Biochemist: How does the starting nanobody sit on its target, elongation factor P from the Bacteroidota/Chlorobiota group?

Target: MATTSDISKGAFLRYNGELVMVTDYTHITPGKGNAIYTVKSRNVKTGKQSEIRFRSGEKIELVRVETRELQYLYQEGDSLVCMHPETFEQLPVPMVLFGESLKFLKENTIVLVKFDDNDVPVYAEPPTHVELEVTYTEPGLKGDTSTRALKPATVETGATVQVPLFVEAGERIKVNAETGEYVERVK

Nanobody: EVQLVESGGGLVKPGGSLRLSCAASGFTVSGNTMFWFRQAPGKEREFVSAIKASGEIKYADSVKGRFTISRDNAKNSLYLQMNSLRAEDTAVYYCVTTRKDDSLPYLYWGQGTLVTVSS

Predicted structure:
């Protein structure tokens, strides 16, 4: 039986019949009174964020998940059709499961999908680092190697990334898909 | 640059045979997993067959016993021998490969070749 001491960032729990993912939590042990867990959560189905308070030691329902790497083939409606890299079986992964990381995702690459005990997808993300072509940015300042001054660039997925002034359109860049930040140019 | 060029599609009667070819450039067929996929009109893309770098071969259940995937490493080419064709095999057939660069594996698709099975 799981309790509040089992809460961690990225854990999945069922609350009031809904499956939610823990995005953050705070554990407060006051000098007087009961200790409290304040949990920030994201509803798996709707993407809606909310805050849940638990008394320390309260029983909770954790949901076990398994992560699988899948090949993203194409979009169909509100789902991305993905393929298992060993069996080649295809399954839809709802786009809502990617949240804000969807803007860095391109076809024909690997995605990481978490599944519950019933083989239902509950969370998805691109790899931590993705390589993207810059489709538009203001002309670069040649010879400048500084990364302190930044400018906006549009990448092939349509997202905007802040890049150093030396980056030019047509170049490929490595981006951290979790933070949205420029990492380096790709040769 | 990775390029995949399919050929050999055409019109064939039910029960007939066709052999599809895929000429690859920019990588070696022997070092990569190679796929055939197909897409019938109004339907989703469908896995047909794969041959891994190791030589391990997989087929979709719908084509087992009728289709044979093979490769010719000297010609850097992939083939699909299709026998006992049925109307349901009508589709655009794609040659596909996985290539790994420094960061991510990617699927690269050819342009496709149309196979029509009809009386």
């Amino acid at each position: 039986m799981a309790t509040t001491s089992d809460i961690s960032k990225g854990a999945f729990l069922r609350y009031n019949g809904e499956l939610v993912m823990v995005t953050d939590y705070t554990h407060i042990t006051p000098g007087k009174g009961n200790a409290i867990y304040t949990v920030k959560s994201r509803n798996v189905k709707t993407g809606k964020q909310s805050e849940i308070r638990f008394r320390s030691g309260e029983k909770i329902e954790l949901v076990r998940v398994e992560t699988r790497e899948l090949q993203y083939l194409y979009q169909e409606g509100d789902s991305l059709v993905c393929m298992h890299p060993e069996t080649f079986e295809q399954l839809p992964v709802p786009m809502v499961l990617f949240g804000e990381s969807l803007k860095f995702l391109k076809e024909n690459t690997i995605v990481l999908v978490k599944f519950d005990d019933n083989d239902v997808p509950v969370y998805a993300e691109p790899p931590t680092h993705v390589e993207l072509e810059v489709t538009y940015t203001e002309p670069g300042l040649k010879g400048d190697t500084s990364t302190r001054a930044l400018k906006p660039a549009t990448v092939e997925t349509g997202a905007t990334v802040q890049v150093p002034l030396f980056v030019e359109a047509g170049e490929r860049i490595k981006v951290n898909a979790e933070t949205g930040e420029y990492v380096e140019r790709v040769k | 640059e990775v390029q995949l060029v399919e050929s050999g599609g055409g019109l064939v009667k039910p029960g007939g045979s066709l052999r599809l070819s895929c000429a690859a450039s920019g990588f070696t067929v022997s070092g990569n997993t190679m796929f055939w996929f197909r897409q019938a009109p109004g339907k989703e893309r469908e896995f047909v067959s794969a041959i891994k770098a190791s030589g391990e071969i997989k087929y979709a259940d719908s084509v087992k016993g009728r289709f044979t995937i093979s490769r010719d490493n000297a010609k850097n080419s992939l083939y699909l021998q299709m026998n006992s064709l049925r109307a349901e095999d009508t589709a655009v057939y794609y040659c596909v490969t996985t290539r790994k660069d420094d960061s991510l594996p990617y699927l690269y698709w050819g342009q496709g070749t149309l196979v029509t099975v009809s009386s």

Structural biologist: The structures are computed, and each effect reflects how a prediction model rates the interface, with nothing measured. Numbering runs sequentially along each chain, without an antibody scheme.

The binder's F35, F47, A50, K52 and K58 gather around target F88, and K52 forms a salt bridge with target E86. Binder F37 rests against target L73 and M83, while binder E44 and R45 meet target Y74. CDR3 covers a second patch, the target's Q71, N108, I110 and P127.

Biochemist: The first trial is P105L in CDR3. What does that proline touch, and how does leucine fare?

Structural biologist: The proline lies against target I110, and replacing it is predicted to be harmful. The variant has no reliable placement, so contacts cannot explain the loss. The starting design remains the current lead.

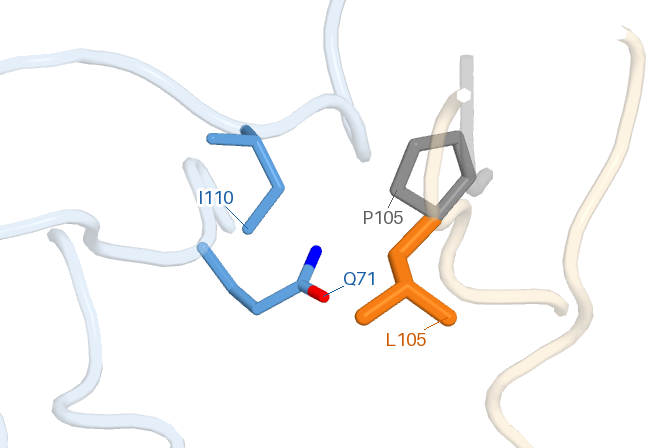
Binder P105L near target Q71 and I110, with the old side chain gray, the new one orange and target residues blue. These views use one predicted model apiece and draw its polar contacts as dashes; the text goes by what most predictions agree on, which may be fewer bonds.

Biochemist: What about Y106D, next door?

Structural biologist: The tyrosine only brushes target K106 and N108, and the change is predicted to be harmless. Aspartate grazes target N108 and T109, binder P105 gains a backbone hydrogen bond to target Q71, and binder D101 no longer sits near the like-charged target E131. With no net gain, tyrosine stays.

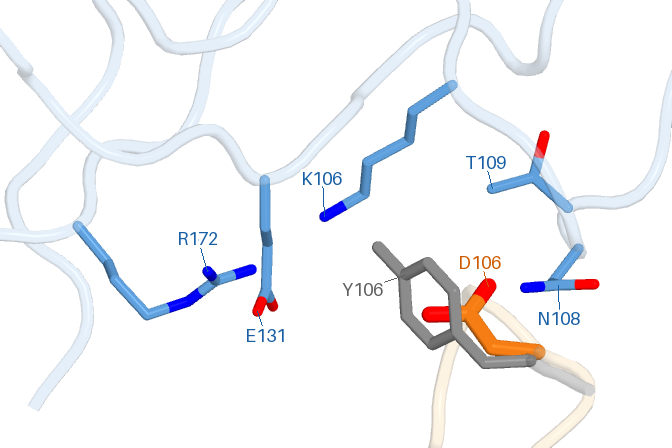
Binder Y106D with target K106, N108, T109, E131 and R172.

Biochemist: And L107N?

Structural biologist: Binder L107 nestles against target Q71 and N108, and its backbone hydrogen-bonds to that of N108. Predicted affinity decreases sharply, so leucine is kept. The new arrangement is uncertain, but asparagine has the same backbone groups, which suggests that the leucine's nonpolar packing helps hold this pairing in place.

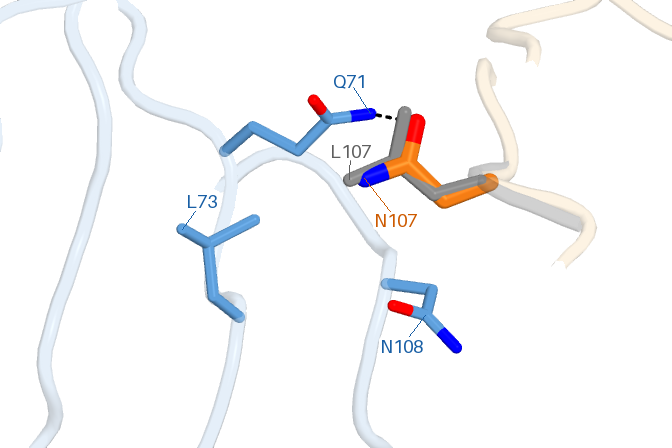
Binder L107N beside target Q71, L73 and N108.

Biochemist: What happens with T98L?

Structural biologist: This CDR3 threonine makes no lasting contact with the target. The variant outperforms the start in silico and becomes the current lead. Leucine just reaches target Q71, and the close approach of binder D101 to target E131 disappears. That also happens with Y106D without benefit, so added nonpolar bulk near Q71 seems the likelier cause.

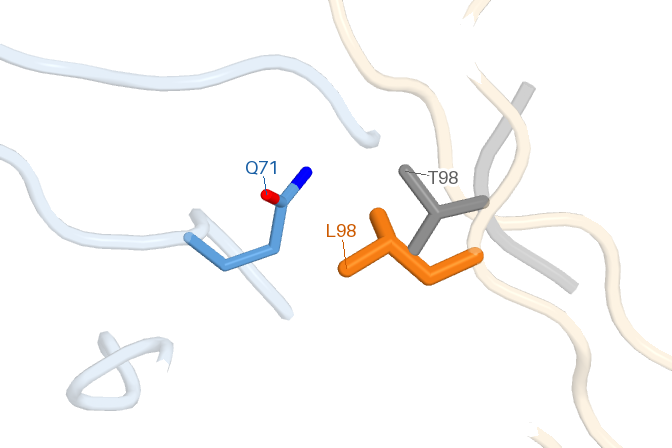
Binder T98L with target Q71.

Biochemist: On that background, what does Y106K do?

Structural biologist: In the current lead, the tyrosine lies against target K106, N108 and T109. Lysine is predicted to diminish binding and is dropped. No dependable arrangement emerges, though repulsion from the target's own K106 is plausible and would fit the tolerance for aspartate.

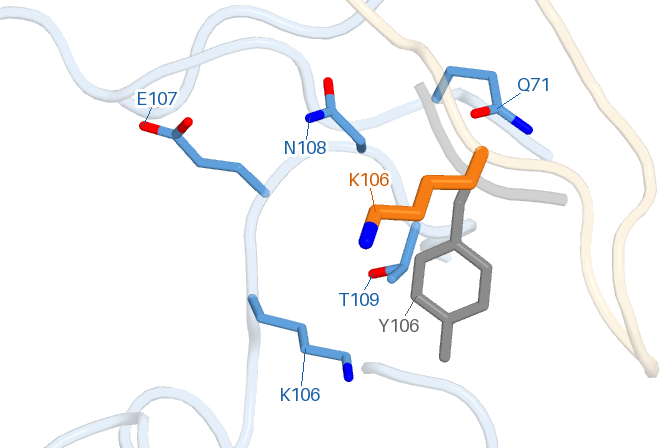
Binder Y106K among target Q71, K106, E107, N108 and T109.

Biochemist: How does the charge reversal D102K turn out?

Structural biologist: Binder D102 has no consistent partner on the target, and predicted affinity is essentially unchanged. Lysine skims target E131 and K187, where weak attraction and repulsion may cancel. The change is not carried forward.

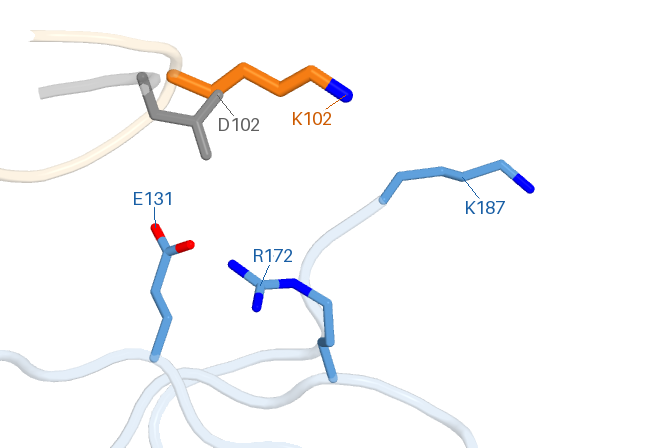
Binder D102K near target E131, R172 and K187.

Biochemist: And R99I, also in CDR3?

Structural biologist: The arginine makes no persistent contact with the target. The change is predicted to be advantageous and joins T98L in the current lead. Isoleucine makes no such contact either, so the interface leaves the gain unexplained. A branched side chain might favor a useful loop shape, but that is conjecture.

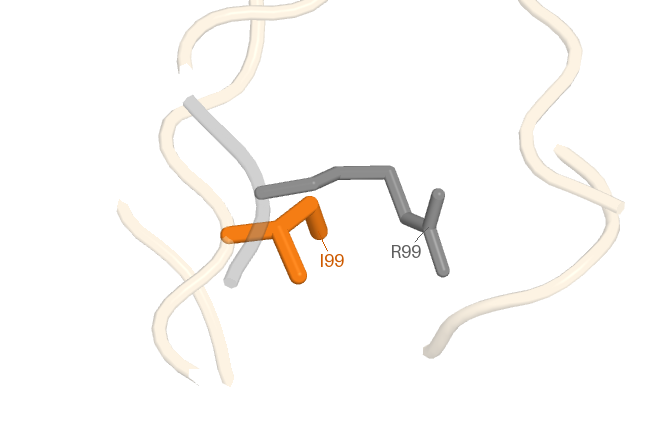
Binder R99I, with no target residue close enough to be drawn.

Biochemist: Back at position 98, what comes of L98V?

Structural biologist: Leucine now sits against target Q71. The valine variant underperforms badly in silico, so leucine stays. Valine loses that contact, probably because it is a carbon shorter. It resembles the original threonine in shape, and neither engages the target steadily.

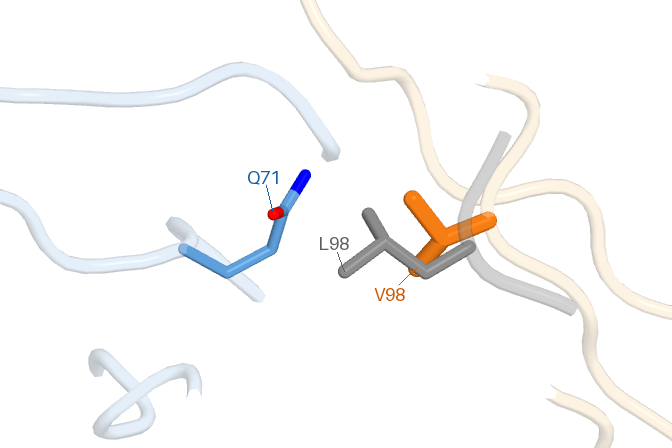
Binder L98V with target Q71.

Biochemist: What about a small polar residue at 105, with P105S?

Structural biologist: The proline still rests on target I110. Serine is predicted to be very damaging and is not kept. It only grazes target Q71, N108, T109 and I110, and binder Y106 loses its packing against target N108. Proline probably supplies both a nonpolar surface and a backbone constraint that positions its neighbor.

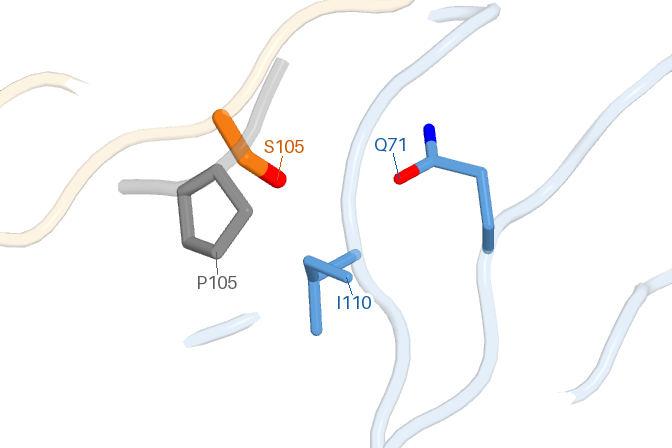
Binder P105S beside target Q71 and I110.

Biochemist: And if that neighbor becomes proline, in Y106P?

Structural biologist: Here the tyrosine leans on target N108 and T109. Predicted affinity decreases steeply, and the current lead stands. The new proline scarcely reaches target N108, although binder P105 gains a backbone hydrogen bond to target Q71. Since aspartate is tolerated on the starting design, I suspect backbone restriction matters more than losing the aromatic ring.

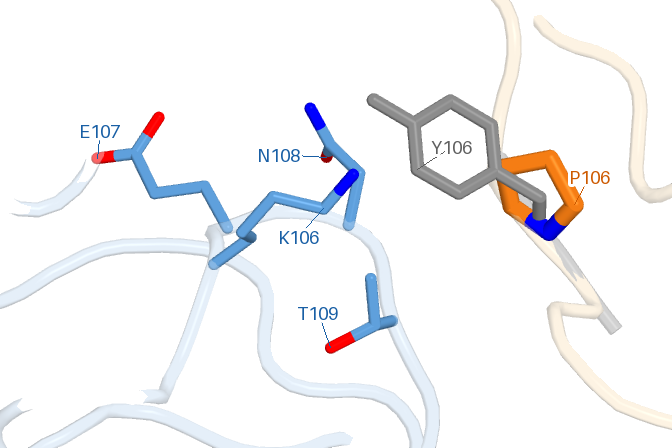
Binder Y106P with target K106, E107, N108 and T109.

Biochemist: How does a larger residue fare at 98, with L98Y?

Structural biologist: This replaces the leucine that meets target Q71, and it is predicted to diminish binding greatly. The variant cannot be placed with confidence. Tyrosine may be too bulky where valine and threonine seem too short, and leucine is retained.

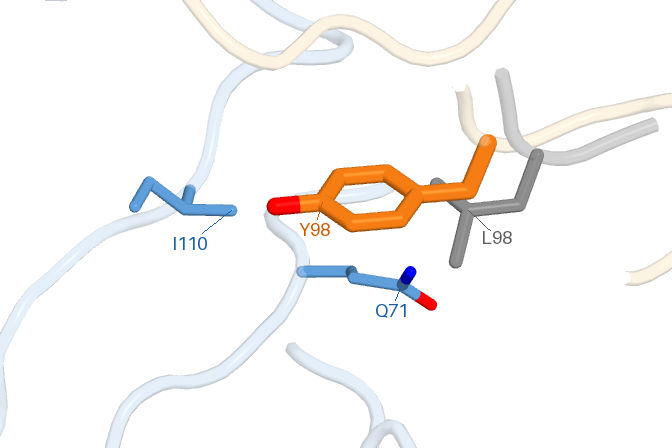
Binder L98Y near target Q71 and I110.

Biochemist: Over in CDR1, what does F35L do?

Structural biologist: The phenylalanine contacts target M83 and F88. Leucine is predicted to boost binding, so the current lead takes it alongside T98L and R99I. It keeps both contacts, while binder F37 regains packing against target M83 and binder R45 loses a backbone hydrogen bond to target Y74. A smaller nonpolar side chain may let this hydrophobic cluster settle more closely.

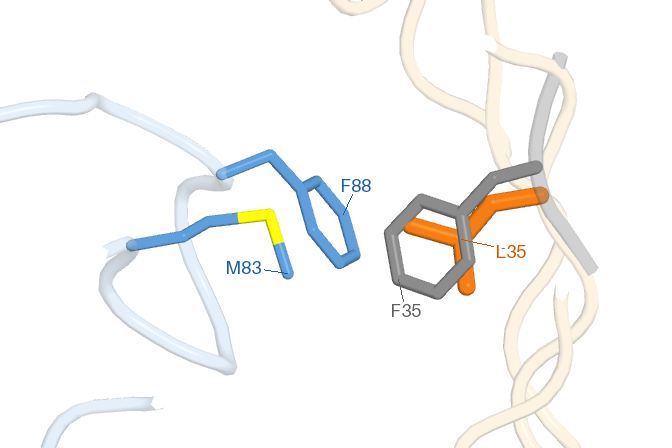
Binder F35L with target M83 and F88.

Biochemist: What does P105L do in this new setting?

Structural biologist: The proline again lies on target I110. The variant underperforms by a wide margin in silico, so proline stays. Leucine trades that packing for a backbone hydrogen bond to target Q71. Binder R45 and F47 gain backbone hydrogen bonds to target Y74 and Q90, respectively, and binder L107 meets target L73.

However, R45 loses its salt bridge with target E107 and its hydrogen bond to the backbone of target L73, and binder Y106 stops packing against target N108. The binder seems to shift as a whole, and the new contacts apparently do not compensate.

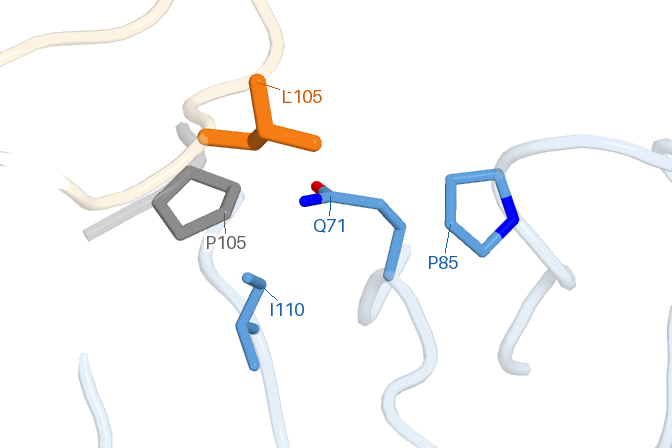
Binder P105L among target Q71, P85 and I110.

Biochemist: And Y106T?

Structural biologist: The tyrosine lies along target N108 and T109. Threonine is predicted to be tolerated, but offers no gain and is not adopted. It touches target Q71 and N108 only lightly, again suggesting that the ring is dispensable.

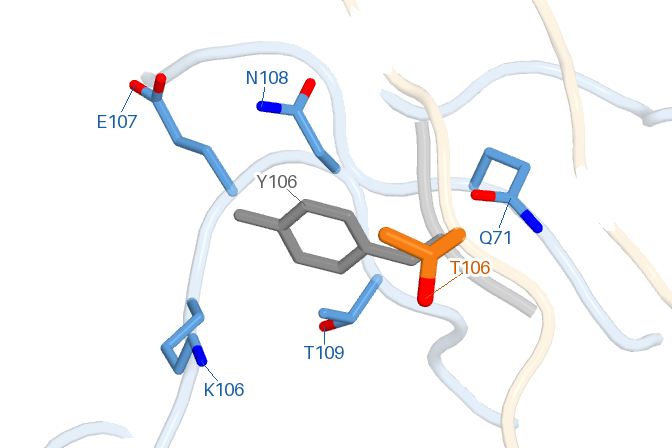
Binder Y106T with target Q71, K106, E107, N108 and T109.

Biochemist: What about A50P in CDR2?

Structural biologist: The alanine's methyl group abuts target F88. Proline is predicted to be strongly harmful, so alanine is kept. Contact with F88 survives, but binder R45 gives up its links to target L73 and E107 for a backbone hydrogen bond to target Y74. Proline lacks a backbone NH and may distort the strand, altering how the framework sits.

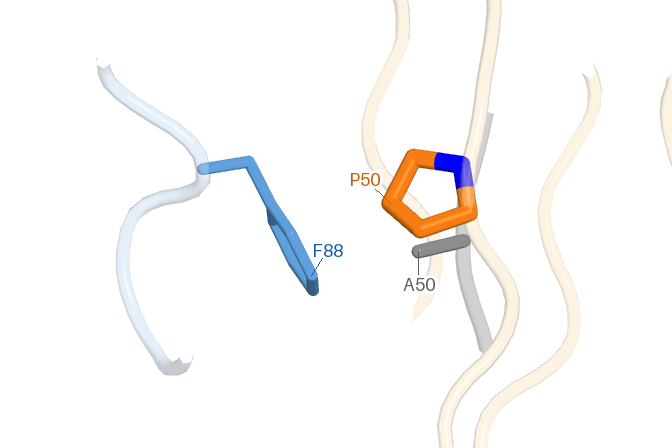
Binder A50P beside target F88.

Biochemist: Which design ranks highest overall?

Structural biologist: The one carrying F35L, T98L and R99I. It far outperforms the start in silico, with moderate confidence in its predicted interface.

Its sequence is: EVQLVESGGGLVKPGGSLRLSCAASGFTVSGNTMLWFRQAPGKEREFVSAIKASGEIKYADSVKGRFTISRDNAKNSLYLQMNSLRAEDTAVYYCVTLIKDDSLPYLYWGQGTLVTVSS

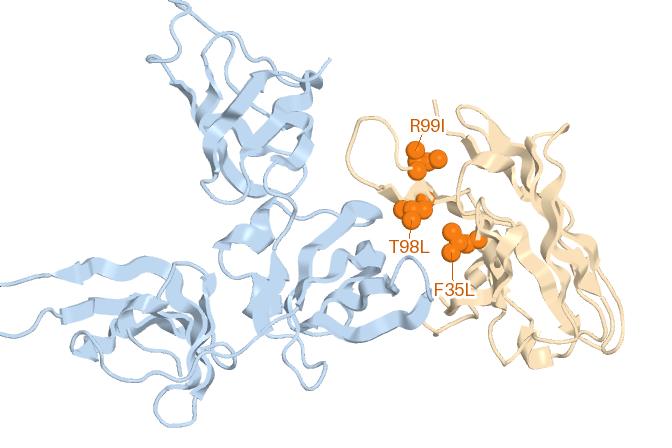
The whole final complex, with the target pale blue, the binder pale orange and side chains that differ from the start as orange spheres.

Biochemist: So what does this target want from a binder?

Structural biologist: The predictions favor a snug nonpolar cluster over target L73, M83 and F88, built from binder L35, F37, F47 and A50, with leucine preferred to phenylalanine at 35. Around it, binder K52 and R45 pair with target E86 and E107, though no trial changes either directly.

On the target's Q71, N108 and I110 patch, they favor binder leucines at 98 and 107 and proline at 105. Isoleucine is preferred to arginine at 99 for reasons the contacts do not reveal. There is latitude at 102, which accepts either charge, and at 106, which accepts aspartate or threonine.

They disfavor short or bulky aromatic side chains at binder position 98, leucine or serine at 105, lysine at 106, asparagine at 107, and proline at 50 or 106.